Designing a nanobody against the xRRM domain of mouse La protein

The target is the xRRM domain of the mouse Lupus La protein homolog, an RNA-binding protein. The site spans helices, strand residues and loops, and mixes aromatic side chains with charged ones.

Target sequence: EGKMGCLLKFSGDLDDQTCREDLHFLFSNHGEIKWVDFARGAKEGIILFKEKAKEALEKARNANNGNLLLRNKKVTWKVLEGHAEKEALKKITDDQQESLNKWKSKGGHAGGRFKGSHVFT

The binder is a nanobody (VHH) of 125 residues.

Starting sequence: QLQLQESGPGLVKPSETLSLTCTVSGGVGFSSGFLYGWIRQPPGKGLEWIGHIFHGGSTDYNPSLENRVTISVDTSKNQFSLKLSSVTAADTAVYYCARMYWGYRGDDDDDDDYRGQGTLVTVSS

Modelled complex:
């Protein structure tokens, strides 16, 4: 309900090493991110901001002279509206709850790998 | 390059409070997109989730420990902490602090999850 206008879709020929933390870096100081729906290797994803996505996007573009790159690749940015927005919000909410439940049931790891500091291993 | 580093005493007397701090450095730092938590591994056993805290201060604890656990955050120092009260020998374990991305999209999403190298805490007289 209070999340309308807070979803930003991104797409492009993204670098294969792109990860969710890259989006947090890109929008650091421009808008607080609550979630990034994106898997490594994908060519598109969705960012959920705490506030309006349009404002975060505008600030990020202004700070980068209108040329907002993701790992040096051009990206198409689109603020989601209407049906697409509602469907994406539901998916994100369901995914967040499922992930938290799975994480807690497995003692703090979800069956994937933990990446610690490389210095220690 | 994100780093998580546990610090605190390695030896704690029975009935006292175990207190650990995790310092978060590198990467995006201490961020609202992530959960920050504690897990432990007693000798010869598997990993046990202790609890976690959101950047905003909300906590969730393992029900088996919740009466003895407090997790808190100091965003100005990029730190979060664990206090486990009334410890016994059963609380001897390697304690890890960890960062988990809020939300899970299957096994390949775990590459955003990190933990420190761990610190052994022994509960002994």
């Amino acid at each position: 309900e209070g999340k309308m206008g807070c979803l930003l879709k991104f797409s492009g020929d993204l670098d294969d090493q792109t990860c969710r933390e890259d989006l947090h870096f890109l929008f650091s100081n421009h808008g607080e991110i609550k979630w990034v729906d994106f898997a490594r290797g994908a060519k598109e994803g969705i960012i959920l901001f705490k506030e309006k996505a349009k404002e975060a996007l505008e600030k990020a573009r202004n700070a980068n002279n209108g040329n907002l790159l993701l790992r040096n690749k051009k990206v198409t940015w689109k603020v989601l509206e209407g049906h697409a927005e509602k469907e994406a919000l539901k998916k994100i909410t369901d995914d967040q709850q499922e992930s938290l439940n799975k994480w807690k049931s497995k003692g703090g790891h979800a069956g994937g790998r933990f990446k610690g500091s490389h210095v220690f291993t | 390059q994100l780093q998580l580093q546990e610090s605190g005493p390695g030896l704690v007397k029975p009935s006292e409070t175990l207190s650990l701090t995790c310092t978060v450095s590198g990467g995006v730092g201490f961020s609202s997109g992530f959960l920050y938590g504690w897990i432990r591994q007693p000798p010869g056993k598997g990993l046990e989730w202790i609890g976690h805290i959101f950047h905003g201060g909300s906590t969730d604890y393992n029900p088996s420990l919740e009466n003895r656990v407090t997790i808190s955050v100091d965003t100005s120092k990029n730190q979060f902490s664990l206090k486990l009260s009334s410890v016994t020998a059963a609380d001897t374990a390697v304690y890890y602090c960890a960062r988990m991305y809020w939300g899970y999209r299957g096994d390949d999403d775990d590459d955003d999850d990190y933990r420190g190298q761990g610190t052994l805490v022994t509960v002994s007289s």

Every structure here is a computed model, and every binding outcome is a prediction drawn from those models, not a measurement. Residues are numbered sequentially along each chain, not by an antibody scheme. Each trial mutates the current lead, the best binder so far. At first that is the starting design, which has no reliable placement on the target, so its contacts cannot be assigned.

1. S31H in CDR1 and H52W in CDR2 both bring in larger, aromatic side chains. Is the pair predicted to be beneficial, detrimental or neutral? Neutral: the variant fares as poorly as the start. Its placement stays uncertain, leaving no contacts to interpret.

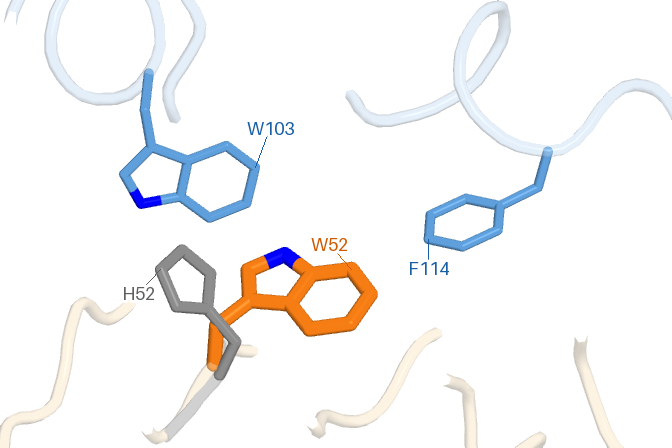
H52W with target W103 and F114, the old binder laid onto the new pose, showing the old side chain in gray, the new one in orange and target residues in blue. Each close-up shows one of several predicted models, with close polar atoms joined by dashes; only those that persist from model to model count as bonds in the text.

2. G27V and S32K add bulk and a positive charge to CDR1, while M100W puts a large ring system in CDR3. Where does the variant land relative to the current lead? On par, with an equally poor prediction and still no settled binding mode.

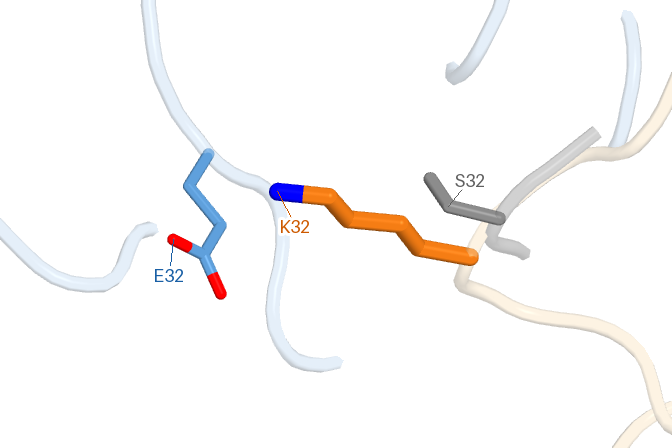
S32K with target E32, the old binder laid onto the new pose.

3. D60E lengthens an acidic side chain in CDR2, and D113M makes one in CDR3 hydrophobic. Are they expected to enhance or reduce affinity? Neither; the prediction is about the same. The complex remains too uncertain to explain why.

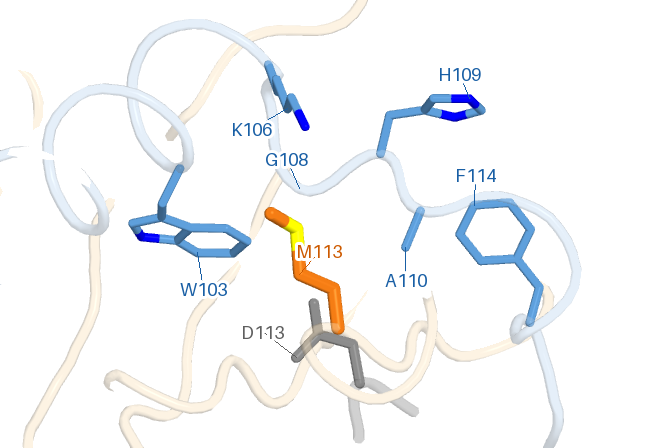
D113M with target W103, K106, G108 and F114.

4. W102R exchanges a CDR3 aromatic for a flexible, positively charged side chain. Does it make a better predicted binder? No, an equally poor one, again without a dependable position on the target.

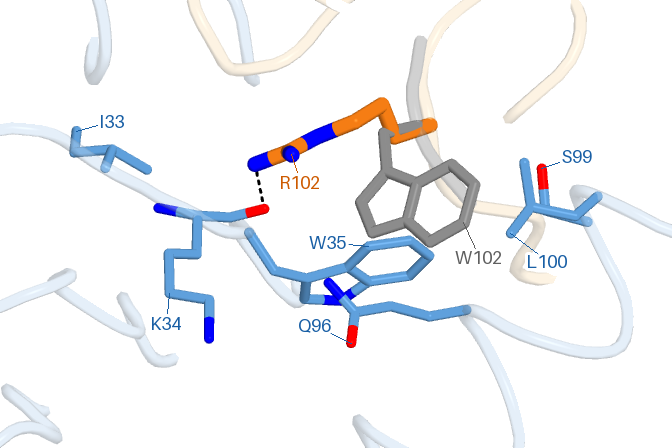
W102R with target K34, W35, Q96 and L100.

5. Y101A cuts a CDR3 tyrosine back to a methyl group. Does it do anything to modelled binding? Not really. With neither version reliably docked, this says little about the ring's value.

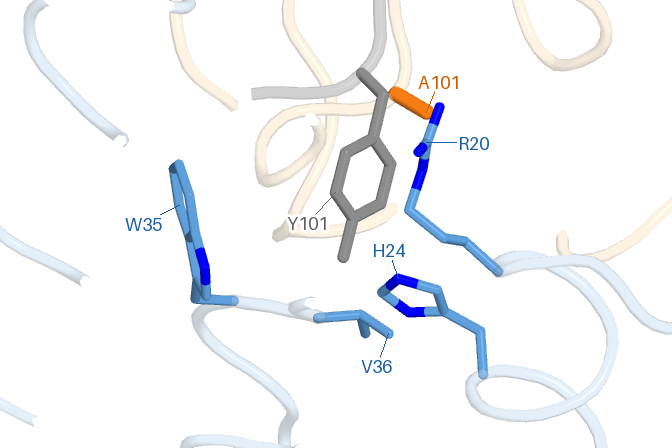
Y101A with target R20, H24, W35 and V36.

6. R99H puts a shorter, mostly uncharged residue in CDR3. Is its predicted effect beneficial, detrimental or neutral? Neutral. The variant is as poor as the current lead, and its interface is also unresolved.

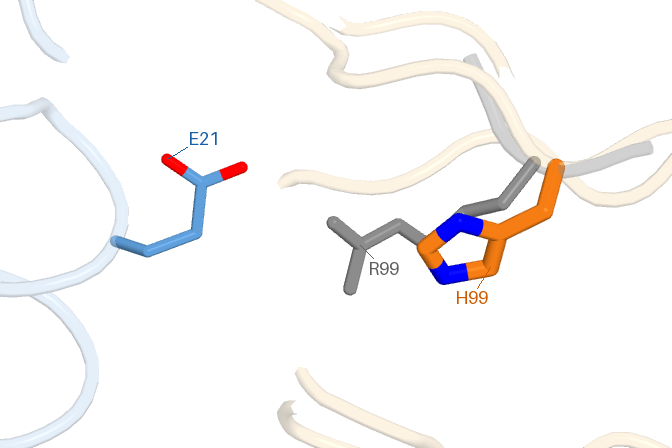
R99H with target E21.

7. S32W enlarges a CDR1 residue, while D110E and D113Q lengthen one CDR3 acid and neutralize another. Does the prediction land above or below the current lead? Level with it, and just as poor. No trustworthy contacts emerge.

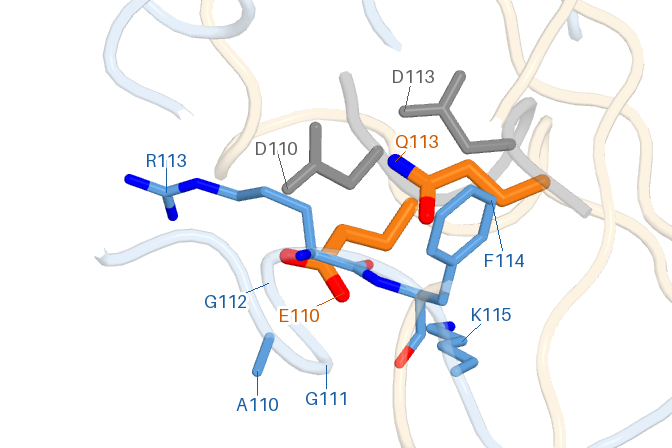
D113Q and D110E with target R113, F114 and K115.

8. H55Y places a tyrosine in CDR2, and M100Q makes a CDR3 side chain polar. Is affinity expected to rise or fall? Neither; it is predicted to stay poor. The binder's orientation is still undefined, and the start remains the current lead.

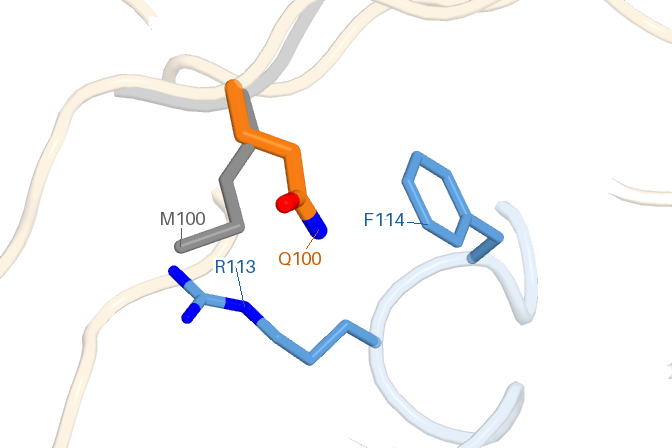
M100Q with target R113 and F114, the old binder laid onto the new pose.

9. D113Y and Y114Q remove an acid and move the tyrosine one place earlier in CDR3. Do they make a better predicted binder? Yes, and both are carried forward. The nanobody now takes a defined position, with its Y113 against target W103 and G108, while its Q114 makes no lasting contact. An aromatic ring meeting tryptophan plausibly helps seat the binder, though neither mutation is tested alone.

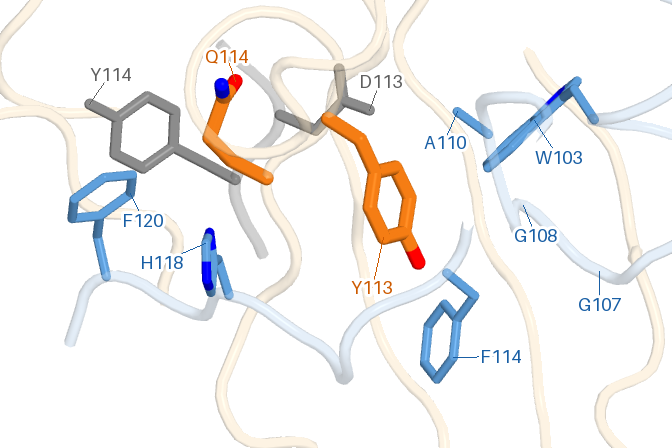
D113Y and Y114Q with target W103, G107, G108 and F114.

10. W102L shrinks the CDR3 tryptophan that rests on target Q96 and L100, and Y113D removes the ring touching target W103 and G108. Do they change modelled binding? Yes, they weaken it, and both are dropped. The defined placement disappears. Losing both aromatic contacts may be too much for this arrangement, but the blame cannot be divided.

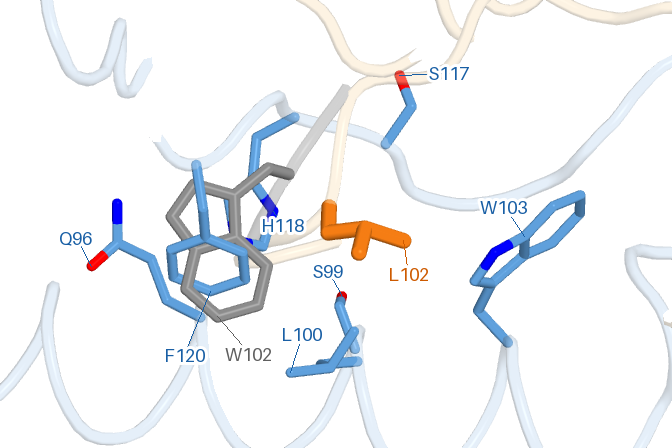
W102L with target Q96, S99, L100 and W103.

11. W102Q replaces the same tryptophan, against target Q96 and L100, with a polar amide. Is it predicted to be beneficial, detrimental or neutral? About neutral, so the current lead stays. Placement becomes uncertain, however, which suggests that tryptophan helps define the pose even though the overall outcome hardly moves.

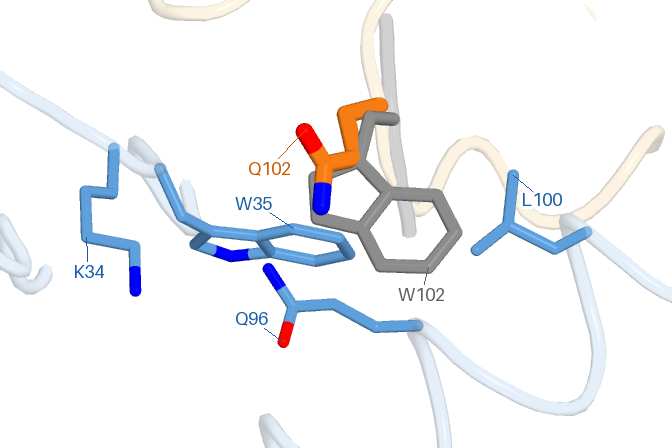
W102Q with target K34, W35, Q96 and L100.

12. G106Y and D110T alter CDR3 residues with no consistent target contact. Where does this variant land? On par with the current lead in predicted binding, and it is not kept. In a shifted pose, binder Y106 lies against target E98 and hydrogen-bonds to it, while binder T110 grazes target K115. The binder also gains contacts with target T121 and G108, but its S32, A98 and Y101 lose packing against target E32, W103 and V36, respectively. Gains and losses probably cancel.

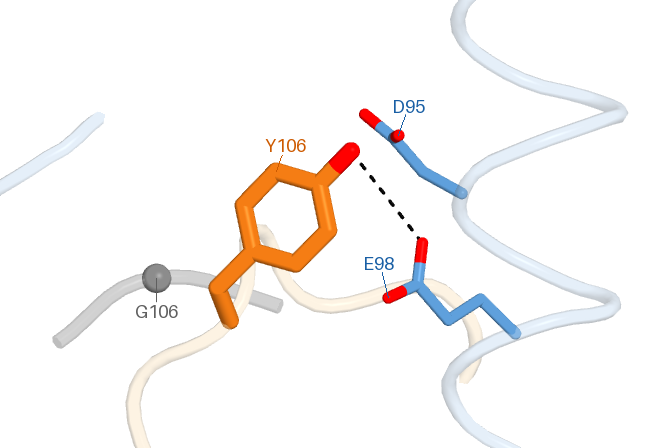
G106Y with target D95 and E98.

13. In CDR3, A98L enlarges an alanine that touches target W103, and Q114T changes a residue with no regular partner. Are they expected to enhance or reduce affinity? They are expected to reduce it, and are discarded. The binder no longer docks convincingly. Leucine may crowd a space that suits alanine, although threonine could also contribute.

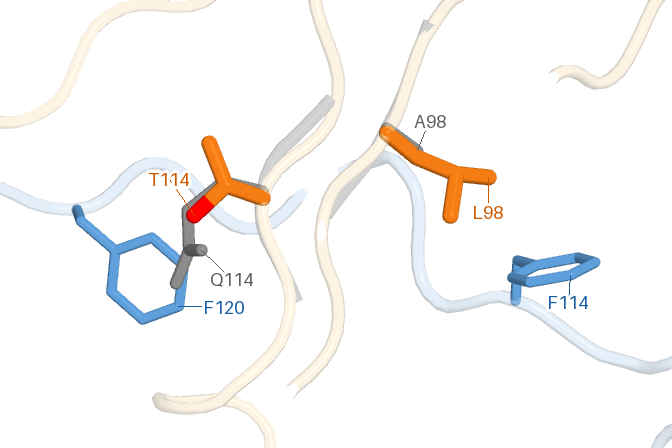
A98L and Q114T with target F114 and F120, the old binder laid onto the new pose.

14. Y101A removes a ring that contacts target R20, H24, W35 and V36, along with hydrogen bonds to H24 and the V36 backbone. W102Q removes the ring against target Q96 and L100. Is the result a better predicted binder? No, it is much the same, and the current lead stays. The binder repositions: its A101 brushes target S99, while its Q102 meets target W35 and forms a backbone hydrogen bond with V36. Its N-terminal segment gains contacts with target S117 and V119, perhaps offsetting losses that include CDR1 hydrogen bonds to target H24 and I33.

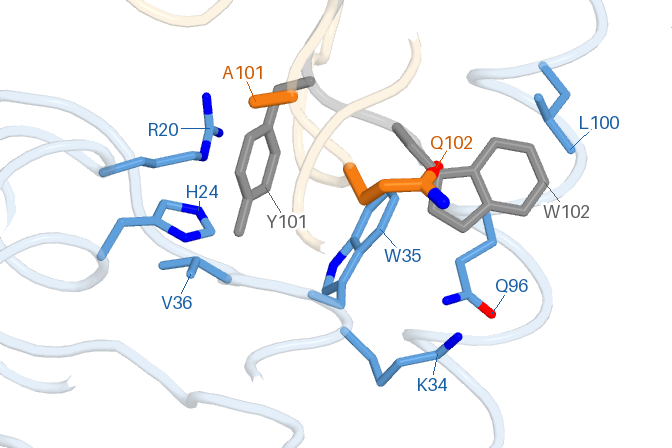
Y101A and W102Q with target R20, H24, W35, V36, Q96 and L100.

15. S31K replaces a CDR1 serine hydrogen-bonded to target H24, and W102Q again takes the ring away from target Q96 and L100. Do they do anything to computed binding? Not really, and neither is kept. As with W102Q alone, the pose becomes unreliable, so contacts cannot explain the result.

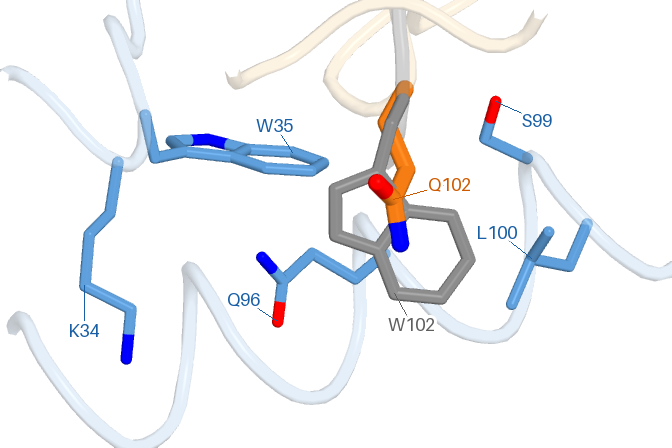
W102Q with target K34, W35, Q96, S99 and L100.

16. Y101F removes only the hydroxyl from the tyrosine that sits among target R20, H24, W35 and V36 and hydrogen-bonds to H24 and the V36 backbone. Is it predicted to be beneficial, detrimental or neutral? Beneficial, and this variant becomes the current lead. The pose adjusts, bringing binder F101 against target R20 and E21, and binder F34 against target H24. With no hydroxyl to satisfy, the ring may be free to find a better seat, an option alanine does not offer.

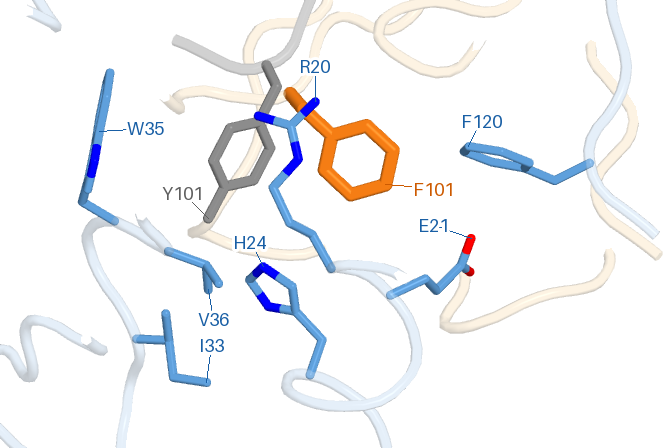
Y101F with target R20, E21, H24, W35 and V36.

17. M100G deletes a CDR3 side chain lying against target W103. Y113D and Q114Y restore the starting residues at positions that now lack stable target contacts. Where does the variant land relative to the current lead? Far above it in predicted binding, and all three mutations are kept. The pose shifts again. Binder D113 forms a salt bridge with target K106 and lies against target W103 and F114. Binder G100 only skims target W103, and binder Y114 only skims target E21 and F114. Binder R105 gains packing with target W103 as binder W49 loses it, and new backbone hydrogen bonds link binder G103 and R105 to target S99 and K102, respectively. Glycine may give CDR3 the room and flexibility to bring aspartate to lysine, but no single mutation can be credited.

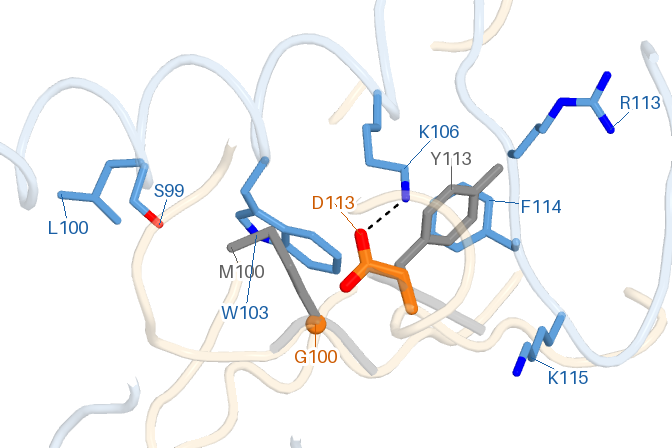
Y113D and M100G with target S99, W103, K106 and F114.

The best design overall comes from trial 17. It is predicted to bind far better than the start, with moderate confidence in its modelled interface. Because positions 113 and 114 revert, it differs from the start only by M100G and Y101F.

Final sequence: QLQLQESGPGLVKPSETLSLTCTVSGGVGFSSGFLYGWIRQPPGKGLEWIGHIFHGGSTDYNPSLENRVTISVDTSKNQFSLKLSSVTAADTAVYYCARGFWGYRGDDDDDDDYRGQGTLVTVSS

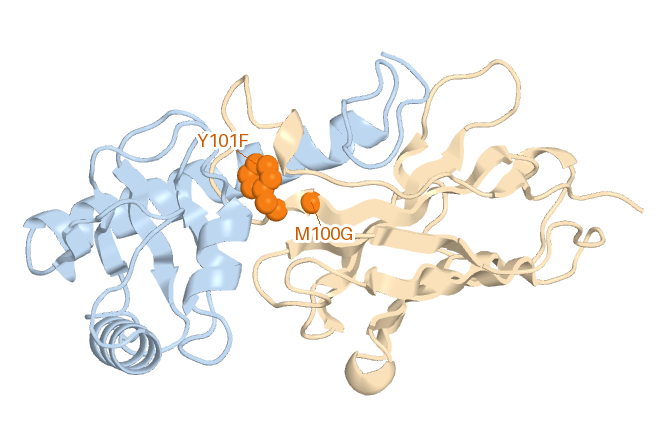
The whole final complex, with the target in pale blue, the binder in pale orange and the side chains that differ from the start as orange spheres.

What does this target want from a binder? The predictions favor a CDR3 with glycine at 100 and phenylalanine at 101, the latter against target R20. Other aromatics extend the modelled interface: binder W102 meets target W35, Q96 and L100, and binder Y104 meets target D37 and D95. Target W103 is a hub, surrounded by binder L35, H52, R105 and D113.

The favored design also matches the site's charges. Acidic binder residues D109 and D112 pair with target R20, D112 also with target R40, D110 and D113 with target K106, and D60 with target K104. Basic binder R99 pairs with target E21. In CDR1, hydrophobic V28 and F34 cover target H24, while the framework touches target G107 and F114. Most of these contacts are not tested individually.

The predictions argue against combining A98L with Q114T, or W102L with Y113D, and show no gain from the variants carrying tryptophan or glutamine at 100. They also favor judging each residue in context: aspartate at 113 appears in both the poor start and the best design, so its value seems to depend on how the rest of the loop presents it.